User: The target is the sulfurtransferase complex subunit TusB from Cycloclasticus sp.

Target sequence: MLFIINKNSAVIGGCIAKASADDVVLLIEDAVFAVIECGESPVMRRSDNNTAAIYALSPDMQARGVREAACHKHIKFVDYTGFVELVVNHNPVRSIF

Starting minibinder: SHEVEEALEELEELMELLEELEDRGSDRLRALMNLVRRIMRDLRRAKSAGGGPSKSEISTTRTTITKMKTLYERIVKKLQ

Here is the predicted structure of the unmutated complex.
């Protein structure tokens, strides 16, 4: 399943905690702030709970001044083309706007 | 510059097609509409900035538009 999340809220942690290894989480808009490496980030959940791939949309990071170097190491990055590819390649898609 | 106008026209046409499906909405439809709006906004901002998007940026945008049209066709087929 692909989860698309646009808010920096508790929803991110909830989705990551419930996601399986086959799931993908895509963070867009303000949700990209969650990828910044800090002490208490929902994307910092350790390996025993979740192996889902976590993506952040690069255009949204650039618009917000979020540098890739400031992000957790396991975060992956996609442009608009990569966004479309995630939506095409995953079923079902759940948008949490 | 004429390449940017063509891309915007294609995106506007795609948005109109997506809006006709909005009442039958799926999460894929909403994700696609969100993306079309964002690309149009970025193109308009680059055009207004005076330099416009680079050749690389417009080429990437054209590829993305093609993929979005393919996704649109799959959504329509699934609704039939």
């Amino acid at each position: 399943m692909l989860f698309i999340i646009n808010k920096n809220s508790a929803v991110i942690g909830g989705c990551i905690a419930k996601a399986s290894a086959d799931d993908v989480v895509l963070l867009i808009e303000d949700a990209v702030f969650a990828v910044i490496e800090c002490g208490e980030s929902p994307v910092m959940r350790r390996s025993d709970n979740n192996t889902a791939a976590i993506y952040a949309l690069s255009p949204d990071m650039q618009a917000r001044g979020v540098r890739e170097a400031a992000c957790h190491k396991h975060i992956k990055f996609v442009d608009y083309t990569g966004f479309v590819e995630l939506v095409v390649n995953h079923n079902p898609v759940r948008s949490i706007f | 510059s004429h390449e940017v106008e063509e891309a915007l026209e294609e995106l506007e046409e795609l948005m109109e097609l997506l809006e006709e499906l909005e009442d039958r909405g799926s999460d894929r439809l909403r994700a696609l509409m969100n993306l079309v709006r964002r690309i149009m906004r970025d193109l308009r901002r680059a055009k207004s900035a005076g330099g416009g998007p680079s050749k690389s940026e417009i080429s990437t945008t054209r590829t993305t538009i093609t993929k979005m049209k393919t996704l649109y066709e799959r959504i329509v087929k699934k609704l039939q």

Model: Every structure and effect discussed here is predicted, and none is measured.

User: Does the binder mutation R28Q tend to improve or spoil binding?

Model: It is predicted to do neither, so the starting design remains the reference, the best so far on which each trial builds. In helix 2, R28 hydrogen-bonds to the backbone of target V87 and H90 and lies against V87 and V93. Glutamine keeps only the V87 contacts, which suggests the others are dispensable here.

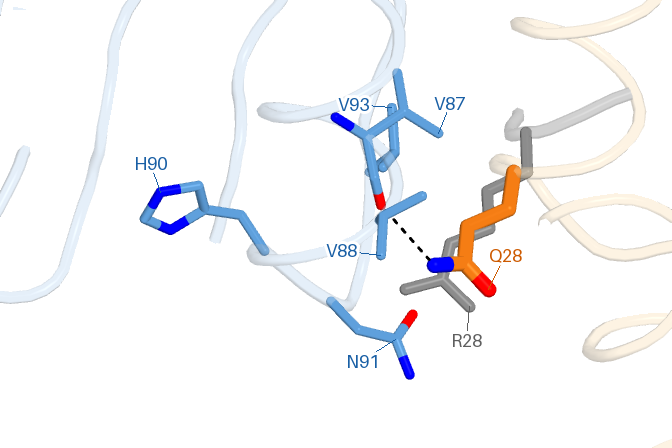
R28Q near target V87, H90 and V93, with the old side chain gray, the new one orange and target residues blue. Here and below, any dashes link polar atoms that lie close in one sampled model; the text goes by what most predictions agree on, which may be fewer bonds.

User: Rate K67Y as positive, negative or null for affinity.

Model: Strongly negative, by prediction. K67, in helix 3, rests against target T81, V84 and E85 and forms a salt bridge with E85. The variant cannot be placed reliably on the target, plausibly because a neutral, rigid ring cannot replace that flexible positive charge.

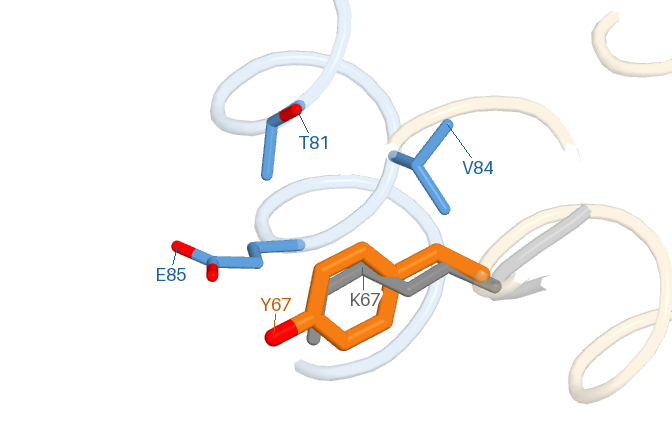
K67Y beside target T81, V84 and E85.

User: What is the effect of I39T/R74I?

Model: Neutral, as modelled, and neither mutation is kept. I39 in helix 2 leans on target Y80, which the smaller threonine hardly reaches. Position 74 in helix 3 only grazes target V88 with either side chain.

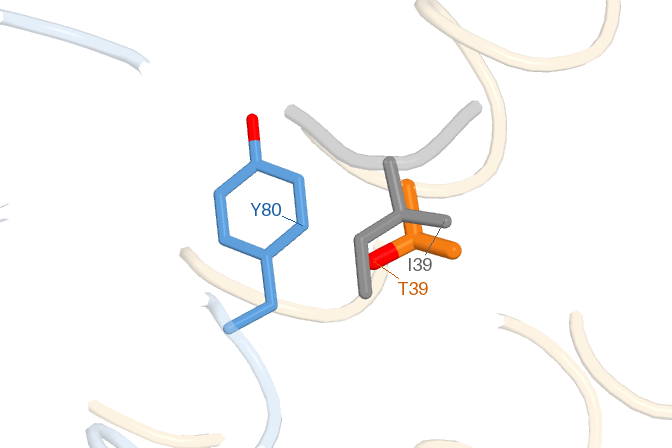
I39T beside target Y80.

User: Can I order D42Y without worrying about losing binding?

Model: No, binding is expected to drop. D42 in helix 2 sits against target Y80 and hydrogen-bonds to it. With tyrosine there is no dependable binding arrangement, perhaps because the ring is too large to keep that geometry.

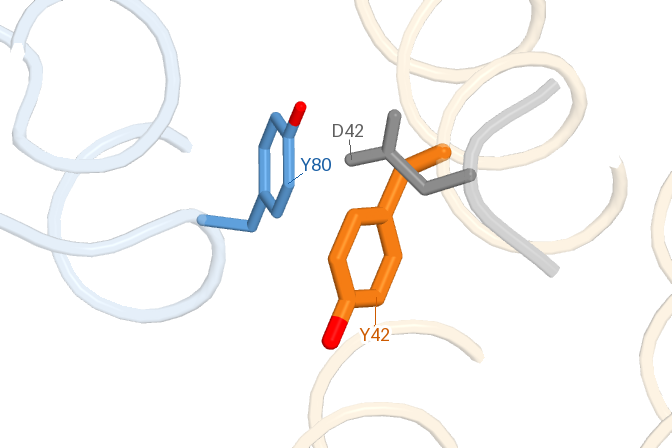
D42Y beside target Y80.

User: Pick the word for the binding of D27L/T60S: stronger or weaker?

Model: Weaker, in the prediction. D27 in helix 2 lies along target V93 and R94, while T60 in helix 3 just brushes target D79 and T81. The variant's placement is uncertain, and the loss cannot be assigned to either mutation.

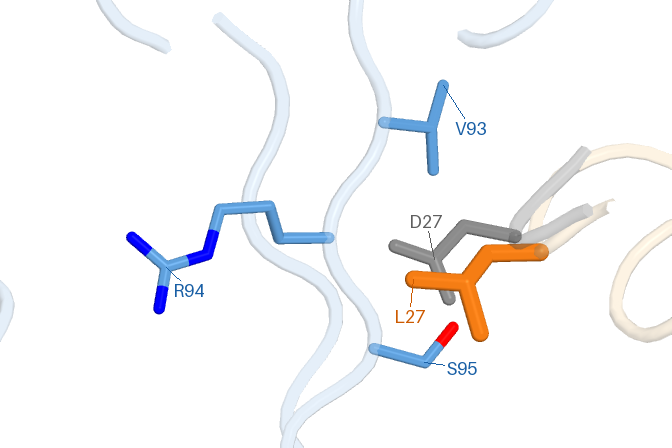
D27L near target V93, R94 and S95.

User: Does D27S/R38N tend to improve or spoil binding?

Model: It improves predicted binding greatly and becomes the reference. Where D27 only rests on the target strand, S27 hydrogen-bonds to the backbone of V93 and S95 and to the S95 side chain, with its own backbone joining in. Further along helix 2, N38 trades the salt bridges of R38 with target E29 and D60 for a hydrogen bond to E29, and stays against Y80. Binder R41 now pairs with target D60, and binder R30 reaches target S95 and F97. Smaller side chains may let the helix settle more snugly, but neither mutation is tested alone.

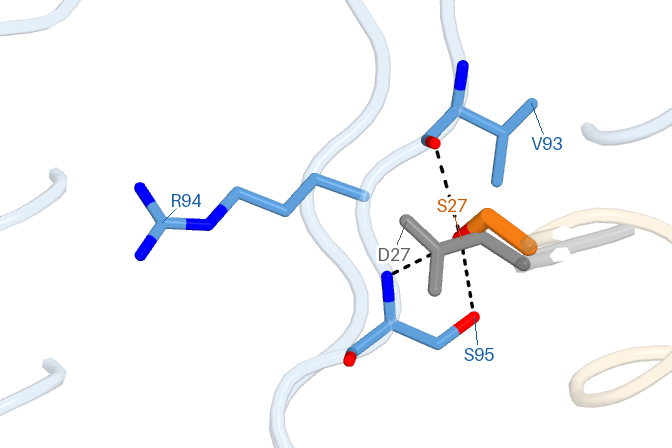
D27S near target V93, R94 and S95.

User: How does D42R/S56E rate for affinity: positive, negative or null?

Model: Negative, the prediction says. R42 loses the hydrogen bond to target Y80, though it still touches that residue and reaches P59 and Q62. Meanwhile binder S27 loses its bonds to target S95. Position 56 in helix 3 makes no lasting contact either way, so D42R is the likelier cause, despite its new contacts.

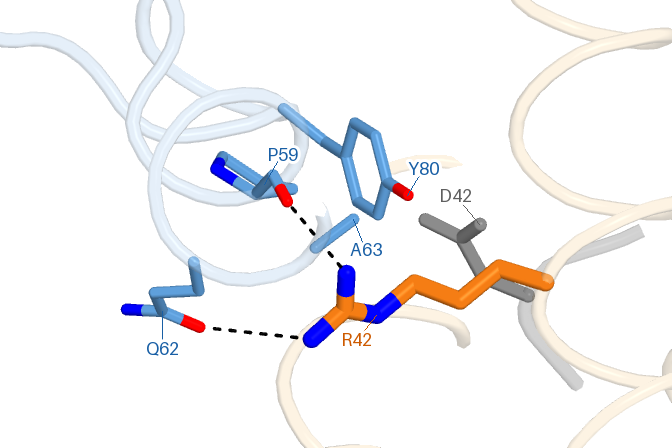
D42R among target P59, Q62, A63 and Y80.

User: Briefly, what is the effect of T64R/L71S?

Model: Negative, by a wide predicted margin. In helix 3, T64 touches target Y80 and hydrogen-bonds to T81, while L71 covers V87 and V88. No trustworthy complex emerges for the variant. Arginine may crowd the first site, serine may leave the valines uncovered, or both.

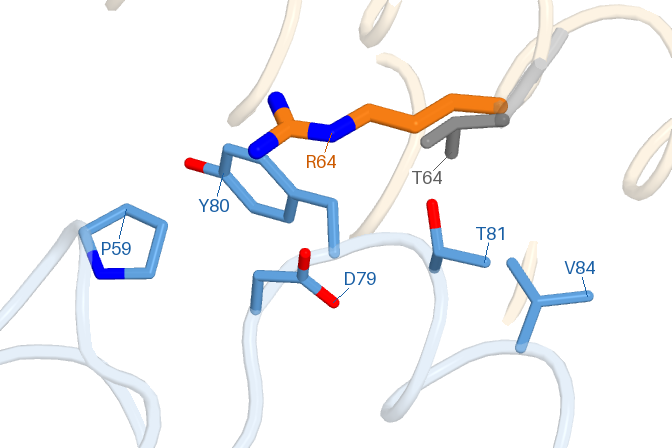
T64R overlaid on the reference pose, near target D79, Y80 and T81.

User: Can I order R28W without risking binding?

Model: No, predicted binding falls sharply. Tryptophan still lies against target V87 and V93, and its backbone bonds to S95, but arginine's hydrogen bonds to the V87 and H90 backbone disappear. Binder S27 and R30 also lose bonds to the target strand. Since glutamine is tolerated in the starting design, this position seems to suit a flexible hydrogen-bond donor.

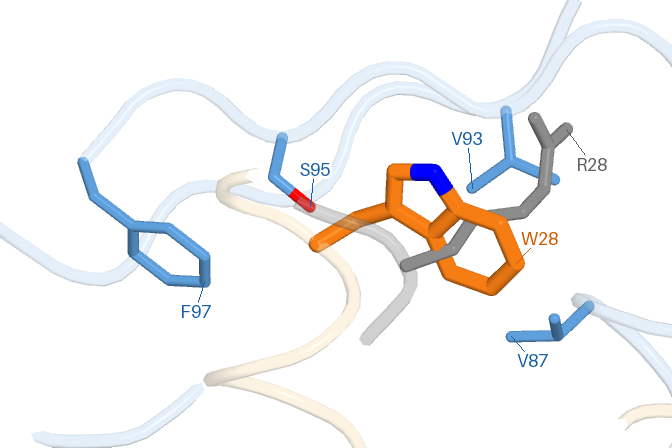
R28W near target V87, V93 and S95, with the old binder overlaid on the new pose.

User: Is binding stronger or weaker with N38G?

Model: Weaker, as computed. N38 hydrogen-bonds to target E29 and rests on Y80, whereas glycine offers only a backbone bond to Y80. Binder S27 and R30 lose bonding to target S95 too. Besides removing a useful side chain, glycine may loosen the helix.

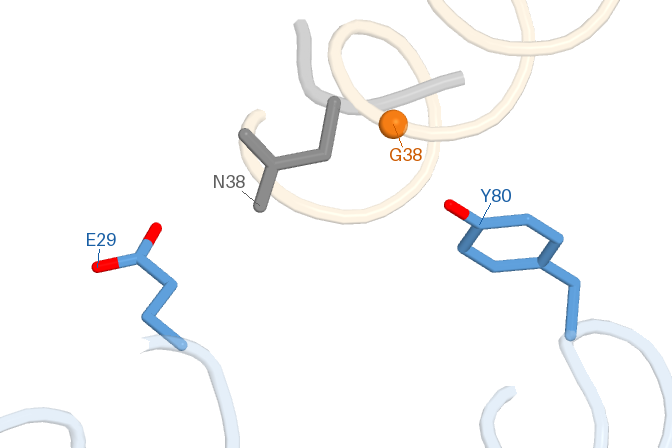
N38G near target E29 and Y80.

User: Would A31E tend to improve binding or spoil it?

Model: It is predicted to spoil it badly. A31 in helix 2 sits against target V87, and the glutamate variant finds no convincing fit. A longer, charged side chain is probably hard to bury against this nonpolar surface.

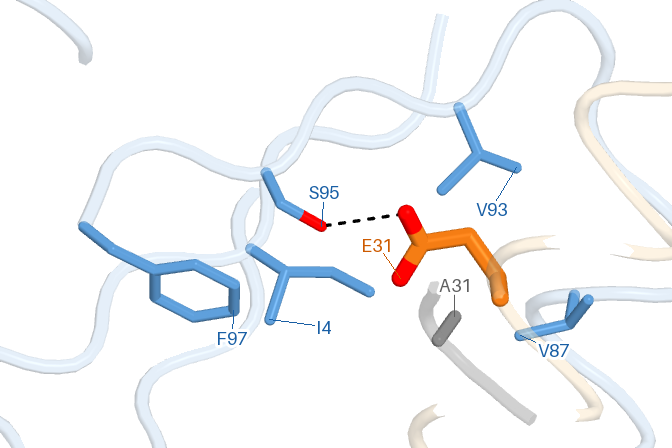
A31E among target I4, V87, V93 and F97.

User: Rate S27N/A31M as positive, negative or null.

Model: Heavily negative for predicted affinity. M31 extends beyond target V87 to I4 and F83, but N27 merely skims the strand that serine bonds to. Binder R28 loses its bond to target V87, and binder R30 lets go of target S95 and F97. The added bulk at either position may push this end of the helix away.

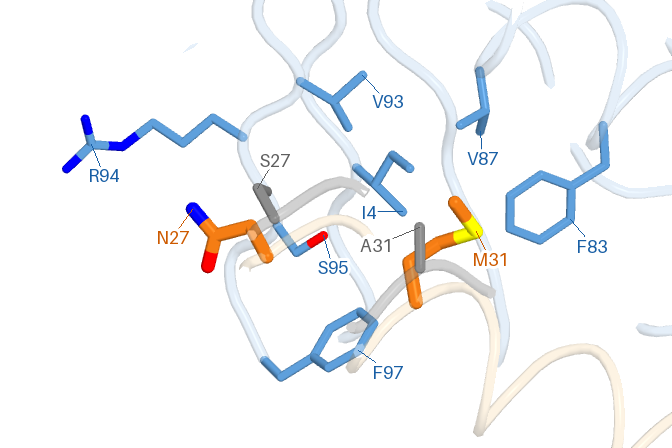
S27N/A31M near target I4, F83, V87, V93 and S95.

User: What does A31F/D42Y do to binding?

Model: Negative, and the predicted loss is large. The reference has A31 on target V87 and D42 bonded to target Y80, while the variant has no reliable placement. D42Y is already unfavorable alone in the starting design, so the share due to phenylalanine is unclear, though crowding is plausible.

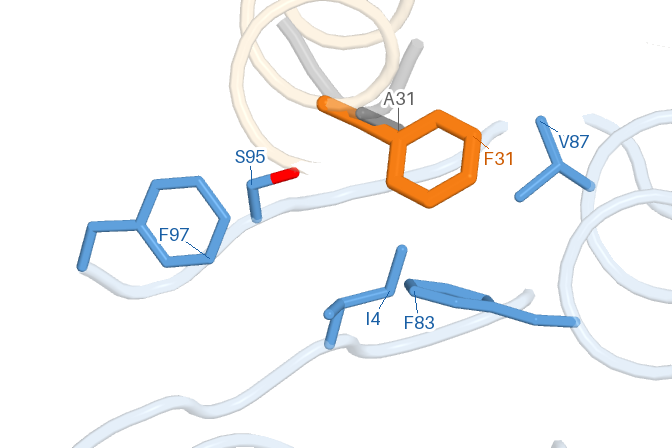
A31F among target I4, F83, V87 and F97.

User: Is S27I safe to order without losing binding?

Model: No, expect a steep drop. The side chain of isoleucine cannot make serine's hydrogen bonds to target V93 and S95, and the modelled complex becomes uncertain. Together with the leucine and asparagine variants, this suggests that position 27 should be both small and polar.

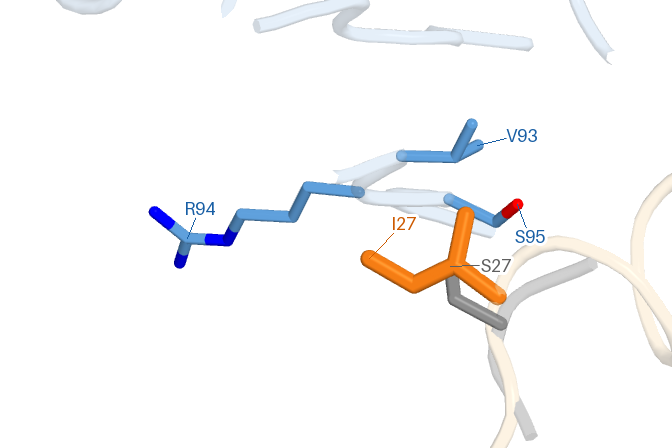
S27I overlaid on the reference pose, near target V93, R94 and S95.

User: Stronger or weaker for L35A/R74K?

Model: Neither; predicted binding is about equal, and the reference stays. L35 in helix 2 contacts target F83 and V84, while alanine contacts Y80 and F83. Position 74 still only grazes target V88. Binder R41 loses its salt bridge and D42 its hydrogen bond, but new contacts from binder A31 to target F83 and binder T64 to the target T81 backbone may compensate.

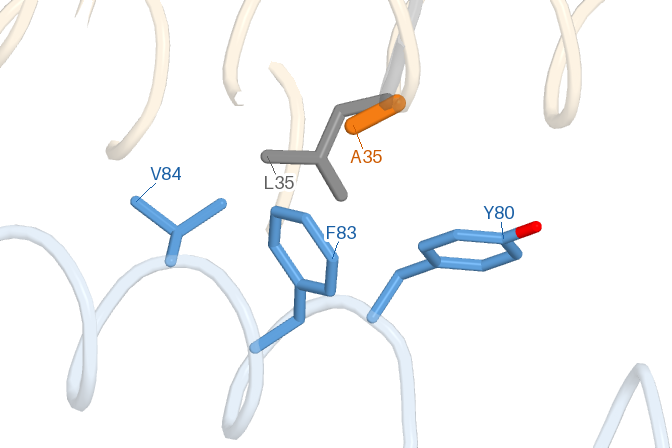
L35A near target Y80, F83 and V84.

User: Does N34R tend to improve or spoil binding?

Model: It improves it in the prediction, and joins D27S/R38N in the reference. In helix 2, N34 hydrogen-bonds to target E29 and lies against F97. Arginine keeps the F97 contact and forms a salt bridge with E29. Binder R28 also gains a bond to target N91 while leaving V93. The gain could come from the charge pair or from the longer side chain's nonpolar stretch beside F97.

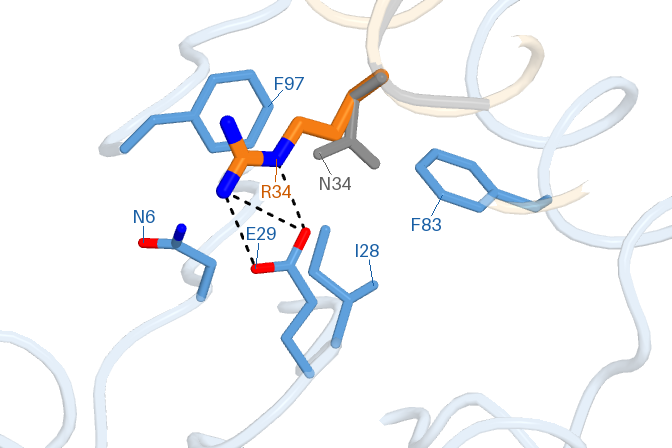
N34R near target I28, E29 and F97.

User: Is R34I positive, negative or null for affinity?

Model: Null, most likely, going by the prediction, so R34 stays. Isoleucine keeps the contact with target F97 but has no salt bridge. Binder S27 loses its bonds to target S95 and settles against V93, while binder R28 gains target V88 contact. The E29 salt bridge thus appears replaceable, perhaps by nonpolar contact and these small shifts.

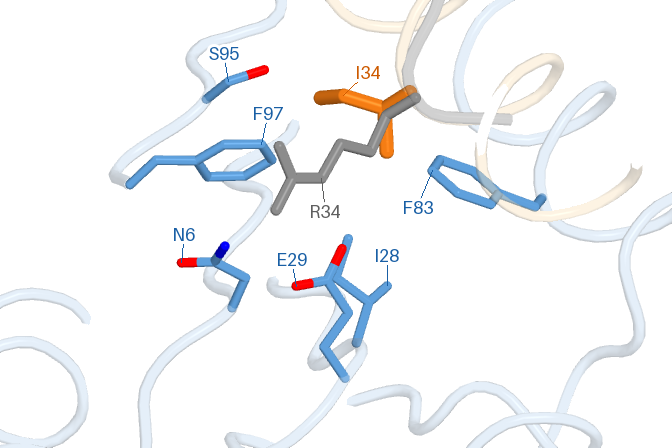
R34I near target E29, S95 and F97.

User: What is the effect of R34Q/R74Y?

Model: Negative, as modelled. Q34 stays on target F97 without the E29 salt bridge, and Y74 loses even the faint contact with target V88. The shifts at binder S27 and R28 match those with isoleucine, so the contacts do not readily explain the different outcome. Either mutation could be responsible.

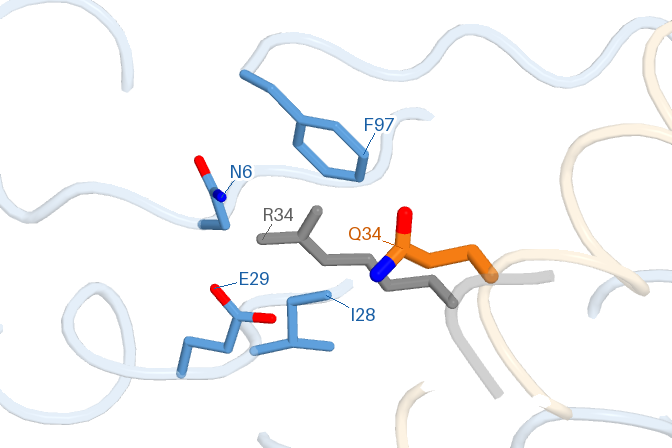
R34Q near target I28, E29 and F97.

User: Can I order R41L without worrying about binding?

Model: No, binding is predicted to drop. R41 in helix 2 forms a salt bridge with target D60, whereas leucine makes no persistent contact. Binder A31, L35 and N38 also slip off target V87, V84 and Y80 respectively, though L35 picks up Y80. The charge pair may help hold the helix in position.

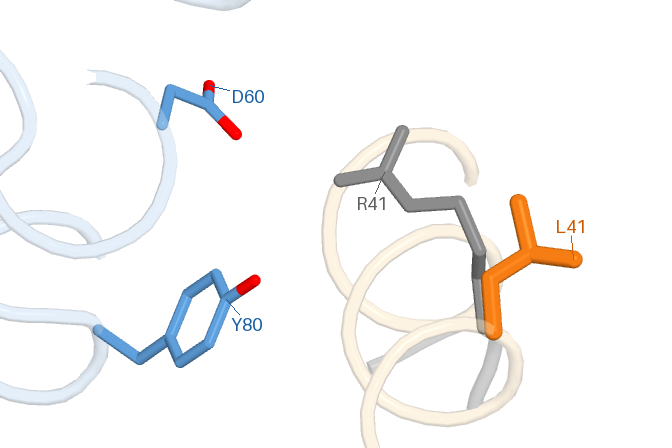
R41L near target D60 and Y80.

User: Which design is best overall?

Model: The one carrying D27S/N34R/R38N, which is predicted to bind far better than the start and has a confidently modelled interface.

Final sequence: SHEVEEALEELEELMELLEELEDRGSSRLRALMRLVRNIMRDLRRAKSAGGGPSKSEISTTRTTITKMKTLYERIVKKLQ

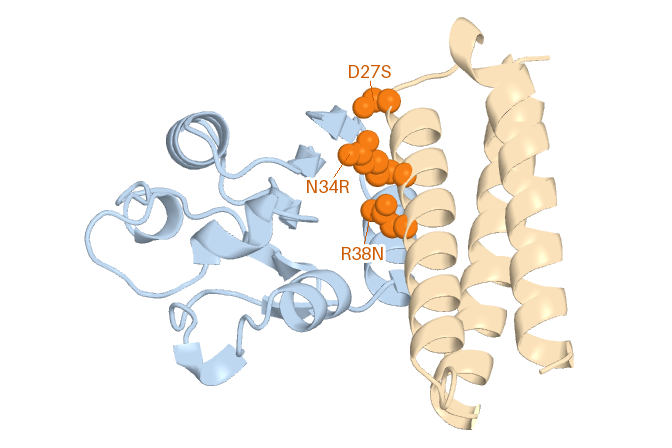
The final complex, with the target pale blue, the binder pale orange and the side chains of D27S/N34R/R38N as orange spheres.

User: What does this target want from a binder?

Model: The predictions favor helices 2 and 3 covering the target's Y80, F83, V84, V87 and V88, with polar contacts around that patch. Near the target's V93 to S95 strand, they favor serine at binder position 27, a flexible donor such as arginine at 28 and a small alanine at 31. Binder R30 and position 34 meet target F97, and arginine or isoleucine serves about equally at 34. Further along, binder N38, R41 and D42 suit target E29, D60 and Y80 respectively.

In helix 3, the predictions favor keeping K67 opposite target E85, along with T64 and L71, which are tested only together. Binder M68 covers target V84 but is untested. Binder positions 35 and 39 tolerate smaller side chains in the pairs tried, and 74 hardly engages the target.

They disfavor bulk at 27 and 31, negative charge at 31, aromatic rings at 28, 42 and 67, glycine at 38 and leucine at 41. New contacts alone do not ensure better predicted binding, since several larger side chains gain them while other binder residues lose theirs.